The target is the ferredoxin subunit of a non-heme iron oxygenase, from Bacteria.

Target sequence: MEDFERVAAKEDLPPGESLLVELDGIRIAVFNLDGEFYAIEDVCTHDGGPLVEGQILDGGQVECPRHGARFDIRTGEALSMPAFEPTPSYEVQVEDGDIYVEKPF

Starting antibody, VH then VL, each numbered sequentially from its own first residue: VH: QVQLQQPGSELVRPGASVKLSCKASGYSLRRSLVHWVKQRPGQGLEWIGNIFAINGRKNYNEKFKRKATLTVDTSSNTAYMELSSLTSEDSAVYFCTVKNMKYWGQGTSVTVSS VL: DVVMTQTPLSLPVSLGDQASISCRSSQSLDEGNGYTRLHWYLQKPGQSPKLLIYKVSNRLSGVPDRFSGSGSGTDFTLKISRVEAEDLGVYFCSQGRPYKTTFGGGTKLEIK

Structure prediction before any mutation:
Amino acid sequence: MEDFERVAAKEDLPPGESLLVELDGIRIAVFNLDGEFYAIEDVCTHDGGPLVEGQILDGGQVECPRHGARFDIRTGEALSMPAFEPTPSYEVQVEDGDIYVEKPF
Amino acid sequence: QVQLQQPGSELVRPGASVKLSCKASGYSLRRSLVHWVKQRPGQGLEWIGNIFAINGRKNYNEKFKRKATLTVDTSSNTAYMELSSLTSEDSAVYFCTVKNMKYWGQGTSVTVSS
Amino acid sequence: DVVMTQTPLSLPVSLGDQASISCRSSQSLDEGNGYTRLHWYLQKPGQSPKLLIYKVSNRLSGVPDRFSGSGSGTDFTLKISRVEAEDLGVYFCSQGRPYKTTFGGGTKLEIK
Repeated sequence: MEDFERVAAKEDLPPGESLLVELDGIRIAVFNLDGEFYAIEDVCTHDGGPLVEGQILDGGQVECPRHGARFDIRTGEALSMPAFEPTPSYEVQVEDGDIYVEKPF
Repeated sequence: QVQLQQPGSELVRPGASVKLSCKASGYSLRRSLVHWVKQRPGQGLEWIGNIFAINGRKNYNEKFKRKATLTVDTSSNTAYMELSSLTSEDSAVYFCTVKNMKYWGQGTSVTVSS
Repeated sequence: DVVMTQTPLSLPVSLGDQASISCRSSQSLDEGNGYTRLHWYLQKPGQSPKLLIYKVSNRLSGVPDRFSGSGSGTDFTLKISRVEAEDLGVYFCSQGRPYKTTFGGGTKLEIK
């Protein structure tokens, strides 16, 4: 796959967990939500907080650990104050048991 | 191979509107942040704004907030920018660009002529 | 808005010279999370801009190692160690989070 990079084996990211990766110098949080994988940039658009360290909430949301802004894990959309802007999201594909994430550059 | 296809030129009358297209191939716009950039002849680059395709959220340079309207049709994998109330100051090349401005269209040259 | 100021506006060189282009921002570009979203582009006549360097110093794949970027805070530099004919054109810096961008005014690298 052009413009994708292998980041982990599928078995190394169980459901309900997240993984920090760095592609092209960009920190990306990769989440397993009930067997489906999603990637958003590891930055809260309000304060720069690390979303991979945030609590995963019901409905596929992650809560920034600094000021509690919530983001949609599937899309990067800001769902609550104090964040207004979405964080970038990246395509994720699973092939032959490996997780591949779209490179930012 | 990623390609952003833009029409080469548009000739339009003052006061009219024009809708510029940017059709992507080899790259999905669905989760993309699509930027638009203006370049007048012999001048630098001006960022017009962007649109986050999955939710339609837009960010505009204040200078263009009343001039440009950005949309994306994910089913046709095509981004659009509509420019309204055209004047000679709108004569320029307009680029679309995606993936943190790595991929650029070749630009559409808009000429506003009475 | 963050204003980006490039110097010089025109940089005449001979082939094989070292070239140095400056980009200065009106505010610090340090984001506090270790990121500095300062990028460099080359635009050749009749073409769209092409990304060369992202996040201050990272060369895009396929960009020759004679290009290097450096800087922090408000002051950034693009260097070309030995200018080749294919390097001629207008260089732009840009700054911004993915949602809002401003460009420098450009530096034309041209033959003396």

The structures and the outcomes below are all computed: each verdict is a predicted change in binding, and none was measured in the laboratory.

The first design carried one swap, VH F52→W, in CDR-H2. In the starting antibody F52 made only slight contact with the target's T75 and S89. The swap was predicted to be helpful, a plain gain, and W52 was carried forward into the best design so far. In the model, W52 packed on the target's P86 and P88 and hydrogen-bonded to its E85. Nearby, VH R31 gained a hydrogen bond to the target's S89, while VH Y27 lost one to E102. The likely reason is size: a larger aromatic ring can cover more of a proline-rich surface.

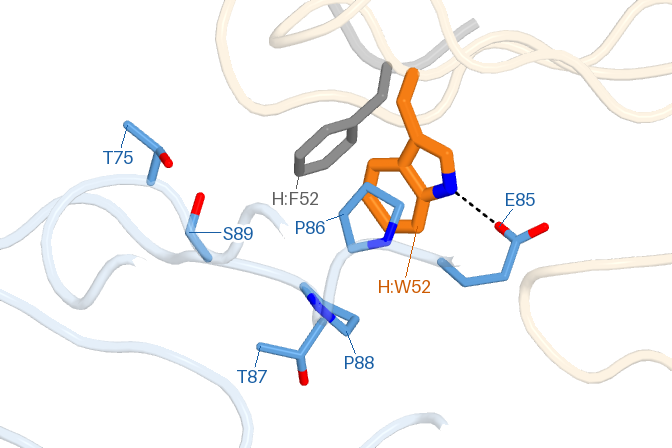
VH F52→W, with the old side chain in gray, the new one in orange and the target's T75, E85, P86, T87, P88 and S89 in blue. Here and below, any dashes link polar atoms that lie close in one sampled model; only those that persist from model to model count as bonds in the text.

The next design made three swaps at once: VH K102→R in CDR-H3, VL Y35→L in CDR-L1 and VL Y54→D in the framework. K102 hydrogen-bonded to the backbone of the target's F105 and packed on its ring. Y35 packed on the target's I26 and R27 and hydrogen-bonded to the backbone of R27. Y54 packed on D24 and F105. Together the swaps brought a large predicted loss, and the best design so far stayed as it was. The model could not place any of the three new side chains reliably, so the contacts do not explain the result, and no single swap can be blamed.

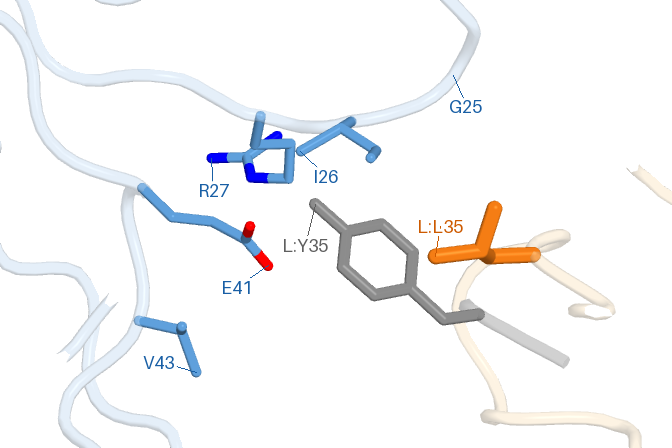
VL Y35→L, shown with the target's G25, I26, R27, E41 and V43.

VH N100→I changed a CDR-H3 residue that hydrogen-bonded to the backbone of the target's P104 and packed on F105. This design ranked far worse and was set aside. I100 still packed on F105, but the hydrogen bond was gone. Isoleucine's side chain is purely hydrocarbon and cannot form one, which probably accounts for much of the loss.

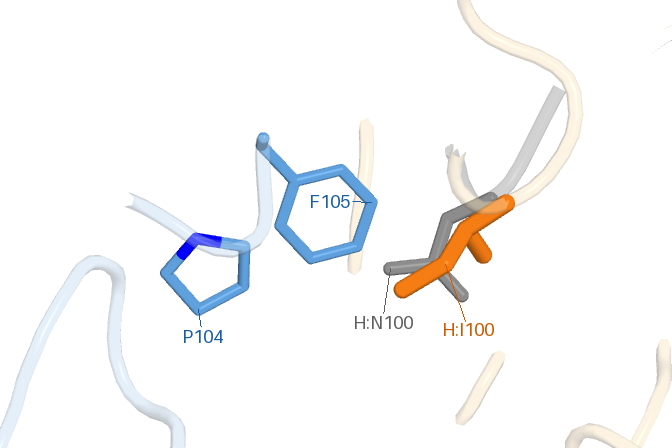
VH N100→I beside the target's P104 and F105.

VH R57→K returned to CDR-H2. With W52 in place, R57 packed on the target's F84 and E85 and formed a salt bridge with E85. The swap was expected to reduce affinity, and R57 was kept. K57 preserved both the salt bridge and the packing on E85, but it no longer packed on F84. Keeping the charge was evidently not enough in the model, and the lost contact with F84 may be why.

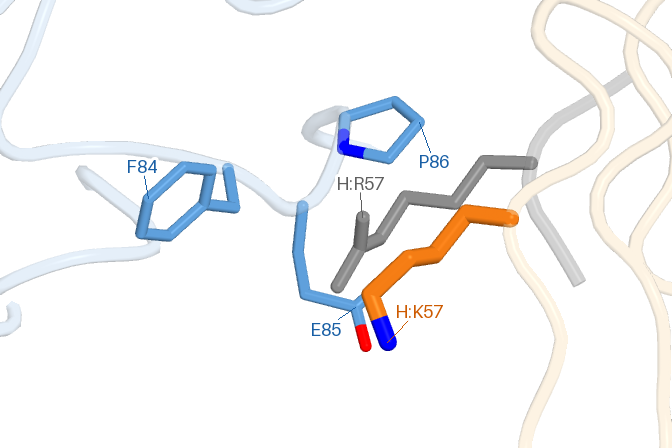
VH R57→K, with the target's F84, E85 and P86.

VH N100→G tested the same CDR-H3 position with no side chain at all. N100 was still hydrogen-bonded to the backbone of the target's P104 and packed on F105. The design was predicted to bind more weakly, and N100 stayed. G100 made only slight contact with F105, and the hydrogen bond to P104 had disappeared. As with isoleucine, the missing hydrogen bond is a plausible cause.

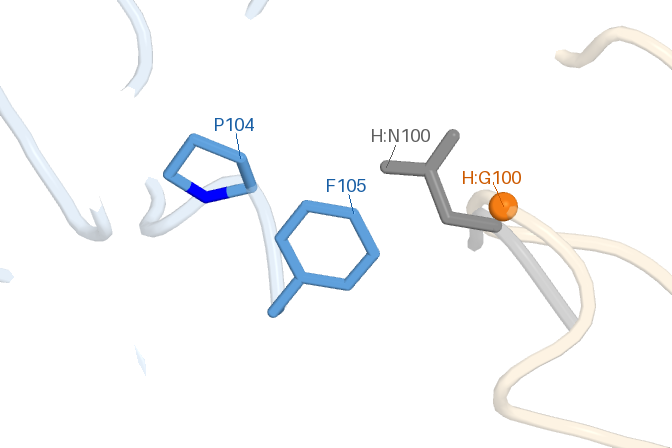
VH N100→G, with the target's P104 and F105.

Another three-swap design combined VH S28→I in CDR-H1, VH K102→G in CDR-H3 and VL Y35→N in CDR-L1. S28 had only grazed the target's E91. K102 hydrogen-bonded to the backbone of F105 and packed on it, and Y35 held I26 and R27 as before. The predicted loss was large, and none of the swaps was kept. I28 and G102 had no steady contact with the target, N35 made only slight contact with E41, and VH K99 stopped packing on P104. Contacts vanished at two important-looking places at once, so their shares in the loss cannot be separated.

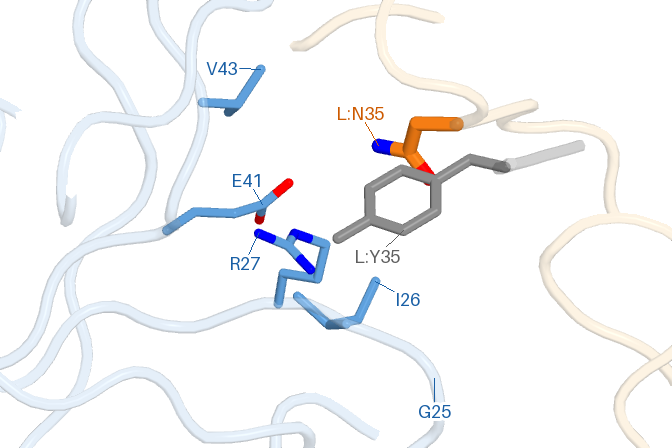
VL Y35→N, with the target's G25, I26, R27, E41 and V43.

VL Y54→L then changed the framework tyrosine alone. Y54 packed on the target's D24 and F105. The swap was predicted to be strongly harmful, and Y54 remained. The model gave no dependable position for L54, so its contacts cannot be described. Leucine does lack both the aromatic ring and the hydroxyl, and either could matter beside D24 and F105.

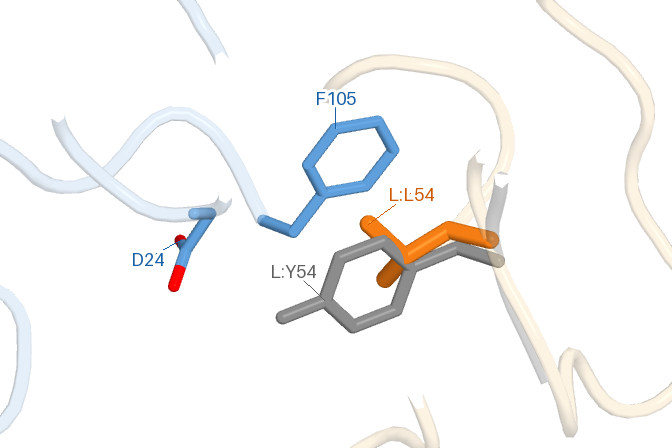
VL Y54→L, with the target's D24 and F105.

The same VL Y54→L also appeared in a design with VH N55→Y in CDR-H2 and VH K99→R in CDR-H3. N55 packed on the target's E77. K99 formed a salt bridge with E102, hydrogen-bonded to the backbone of K103, and packed on P104 and F105. This design ranked far worse, and the best design so far did not change. Yet Y55 gained contacts with T75 and P86, and R99 kept its hold on K103, P104 and F105 while moving its salt bridge to D3. L54 packed on F105 but not on D24. Since Y54→L had already been predicted to be strongly harmful alone, it may account for much of the loss; the other two swaps remain unjudged.

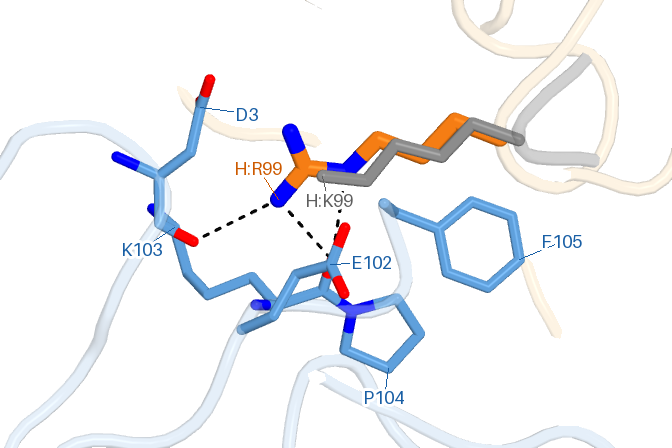
VH K99→R, with the target's D3, E102, K103, P104 and F105.

Three swaps came together next: VH K102→M and VH Y103→L in CDR-H3, and VL R37→M in CDR-L1. K102 held F105 by a backbone hydrogen bond and packing, Y103 hydrogen-bonded to the target's D3, and R37 formed a salt bridge with E41. The design was predicted to bind more weakly and was not adopted. M102 kept only the packing on F105, L103 had no steady contact, and M37 packed on I26, while VL R97 took up a salt bridge with E41. Polar and charged contacts had given way to greasy side chains, a likely source of the loss, though the swaps cannot be ranked against one another.

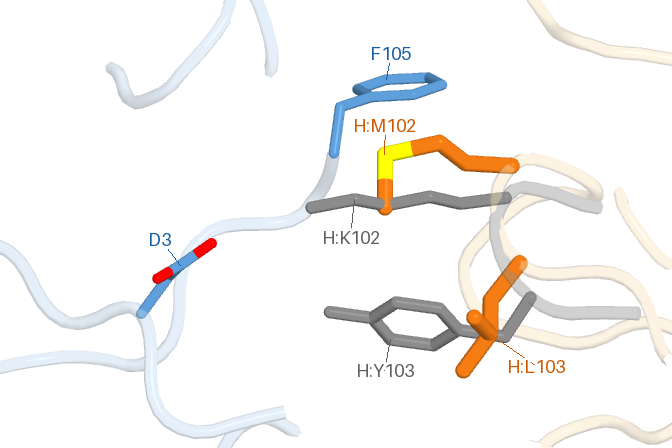
VH K102→M and Y103→L, with the target's D3 and F105.

VH K99→E reversed the charge of a CDR-H3 residue. K99 formed a salt bridge with the target's E102, hydrogen-bonded to the backbone of K103, and packed on P104 and F105. The result was a large predicted loss, so K99 was retained. E99 could not be placed reliably, but a negative side chain would be expected to be repelled by the acidic D3 and E102 nearby.

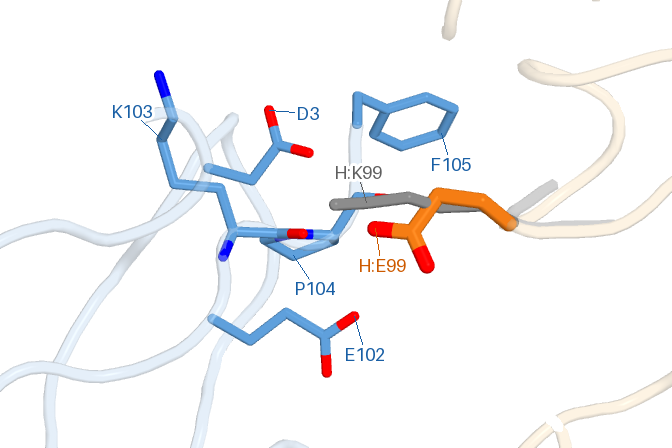
VH K99→E, with the variant laid onto the earlier design's pose beside the target's D3, E102, K103, P104 and F105.

VL Y35→F removed little more than a hydroxyl group from CDR-L1. Y35 packed on the target's I26 and R27 and hydrogen-bonded to the backbone of R27. Even so, the design ranked far worse, and Y35 stayed. F35 lost that hydrogen bond and made only slight contact with G25 and E41. VL N33 also lost the hydrogen bond from its own backbone to R27, and VH R31 lost its bond to S89. Phenylalanine has no hydroxyl, so the lost hydrogen bond is the simplest candidate for the cause.

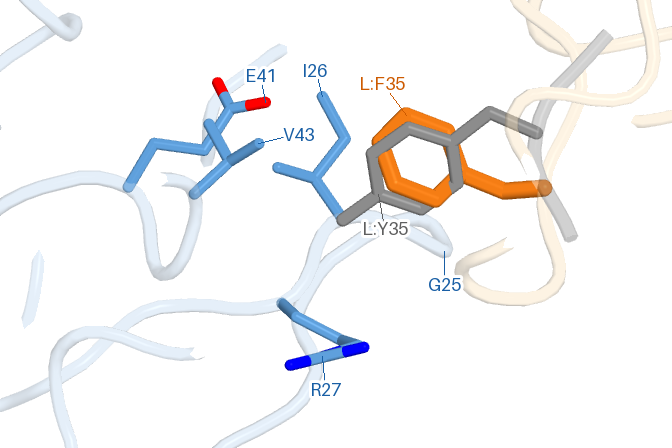
VL Y35→F, with the target's G25, I26, R27, E41 and V43.

VH R57→Y revisited CDR-H2, where R57 packed on the target's F84 and E85 and formed a salt bridge with E85. This design was predicted to bind more tightly, a plain gain, and Y57 joined W52 in the best design so far. Y57 gave up the salt bridge but packed on F84, E85 and P86. VH W52 gained packing on E85, and VH R31 lost its hydrogen bond to the backbone of R74. An aromatic ring probably suits this patch of phenylalanine and proline better than a charged chain.

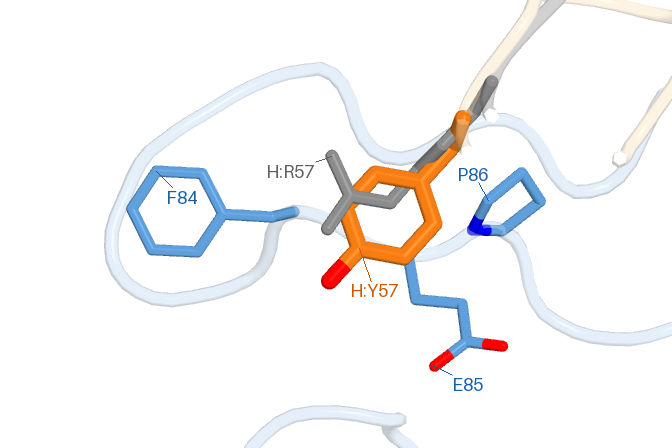
VH R57→Y, with the target's F84, E85 and P86.

VH R31→H changed CDR-H1. R31 now packed on the target's T75 and hydrogen-bonded to S89. The swap was predicted to be harmless, with no real change in rank, and it was not carried forward. H31 kept the bond to S89 and packed on S89, Y90 and E91. Elsewhere, VH Y27 regained its hydrogen bond to E102 and VH K102 gained a salt bridge with D3, but W52 lost its hydrogen bond to E85. These gains and losses may roughly have cancelled.

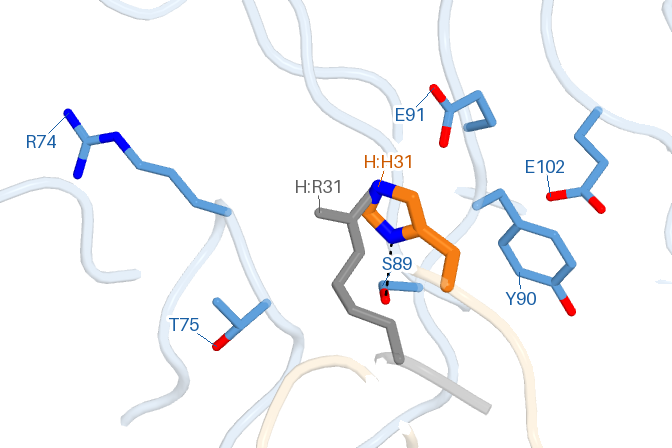
VH R31→H, with the target's R74, T75, S89, Y90, E91 and E102.

VL Y54→E put a negative charge at the framework position, where Y54 now hydrogen-bonded to the target's D24 as well as packing on D24 and F105. A large predicted loss followed, and the tyrosine was kept. The model gave no trustworthy position for E54. Repulsion between its negative charge and that of D24 is a reasonable inference.

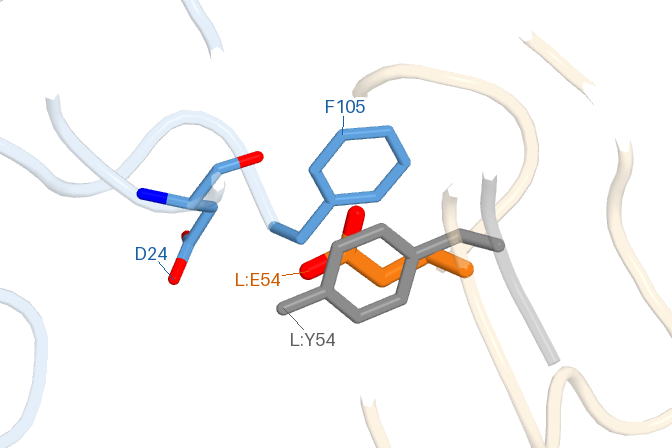
VL Y54→E, with the target's D24 and F105.

VH R31→H came back alongside two swaps in CDR-L1, VL G32→D and VL N33→Y. R31 packed on T75 and hydrogen-bonded to S89, G32 had no steady contact with the target, and N33's backbone hydrogen-bonded to R27. The trio ranked better, a plain predicted gain, and all three swaps were carried forward. H31 made the same contacts as when tested alone. D32 still touched nothing steadily, while Y33 packed on the target's V43, D47 and G48. Because R31→H alone had made no real difference, the new tyrosine contacts are a plausible source of the gain, but neither VL swap was tested separately.

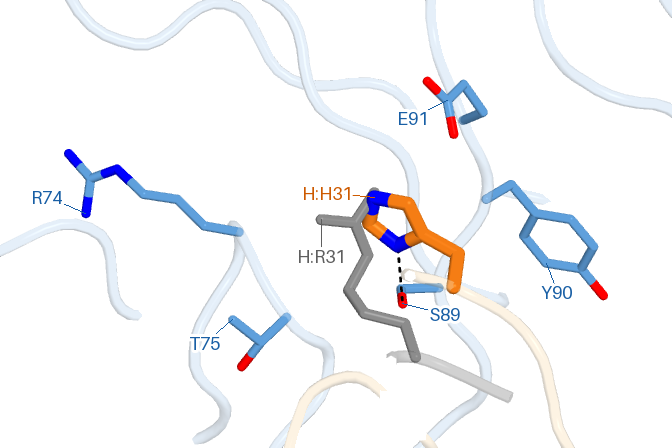
VH R31→H, with the target's R74, T75, S89, Y90 and E91.

VL Y35→N was now tried alone, with Y33 nearby. Y35 packed on the target's I26 and hydrogen-bonded to the backbone of R27. The swap was expected to reduce affinity, and Y35 stayed. N35 made only slight contact with I26 and E41, and Y33 lost its packing on V43. VH N59 gained a hydrogen bond to E85, but that did not offset the loss. Asparagine is polar but much smaller than tyrosine, and may simply fail to fill the space.

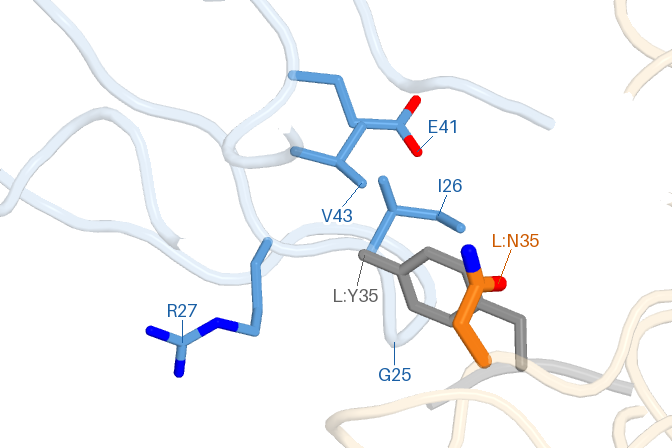
VL Y35→N, with the target's G25, I26, R27, E41 and V43.

VH N100→I was repeated in this improved setting, where N100 still hydrogen-bonded to the backbone of P104 and packed on F105. It again ranked far worse, and N100 was kept. I100 packed on both P104 and F105, yet had no hydrogen bond. The likely reason is unchanged: greasy contact does not replace the polar one.

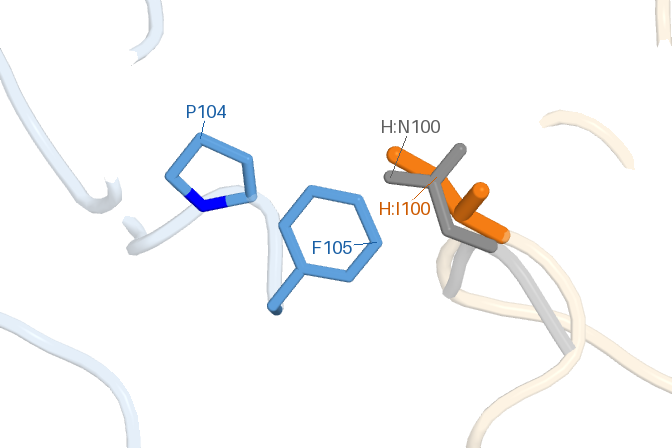
VH N100→I, with the target's P104 and F105.

The overall best was therefore the design with VH R31→H/F52→W/R57→Y and VL G32→D/N33→Y, a large predicted gain over the starting antibody.

Final antibody, VH then VL: VH: QVQLQQPGSELVRPGASVKLSCKASGYSLRHSLVHWVKQRPGQGLEWIGNIWAINGYKNYNEKFKRKATLTVDTSSNTAYMELSSLTSEDSAVYFCTVKNMKYWGQGTSVTVSS VL: DVVMTQTPLSLPVSLGDQASISCRSSQSLDEDYGYTRLHWYLQKPGQSPKLLIYKVSNRLSGVPDRFSGSGSGTDFTLKISRVEAEDLGVYFCSQGRPYKTTFGGGTKLEIK

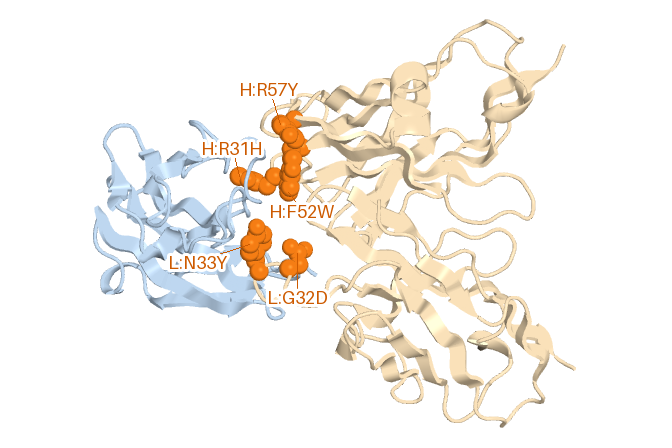
The whole final complex, with the target in pale blue, the antibody in pale orange and the side chains that differ from the start as orange spheres.

The predictions favor a binder that grips this target in three places. The first is the target's C-terminal end, K103 to F105, with the acidic D3 and E102 beside it. Here VH position 100 wants a side chain that can hydrogen-bond to the backbone of P104: asparagine did so, while glycine and isoleucine both lost the bond and ranked worse. VH position 99 favors a positive charge, and glutamate is to be avoided; arginine is unresolved, having been tried only alongside a harmful swap. VH K102 and Y103 also make polar contacts here, but they were changed only in groups, so keeping them is a cautious choice.

The second is the stretch from F84 to P88, which favors broad aromatic side chains from CDR-H2. Tryptophan at VH 52 and tyrosine at VH 57 both brought predicted gains, and at position 57 packing counted for more than keeping a salt bridge with E85.

The third is the surface around D24 to R27, met by VL. Position 35 wants tyrosine, which combines packing on I26 with a hydrogen bond to the backbone of R27; phenylalanine and asparagine each fell short. Position 54 also wants tyrosine, against D24 and F105, and both leucine and glutamate were predicted to be strongly harmful there. Tyrosine at VL 33 looks promising against V43, D47 and G48, though its benefit was never isolated. VH 31 seems tolerant, since arginine and histidine ranked about the same.

In short, the predictions favor aromatic side chains over the prolines, positive charge near the acidic residues, and side chains that can hydrogen-bond to exposed backbone. They warn against negative charge beside D3, D24 or E102, and against trading a hydrogen bond for greasy contact alone.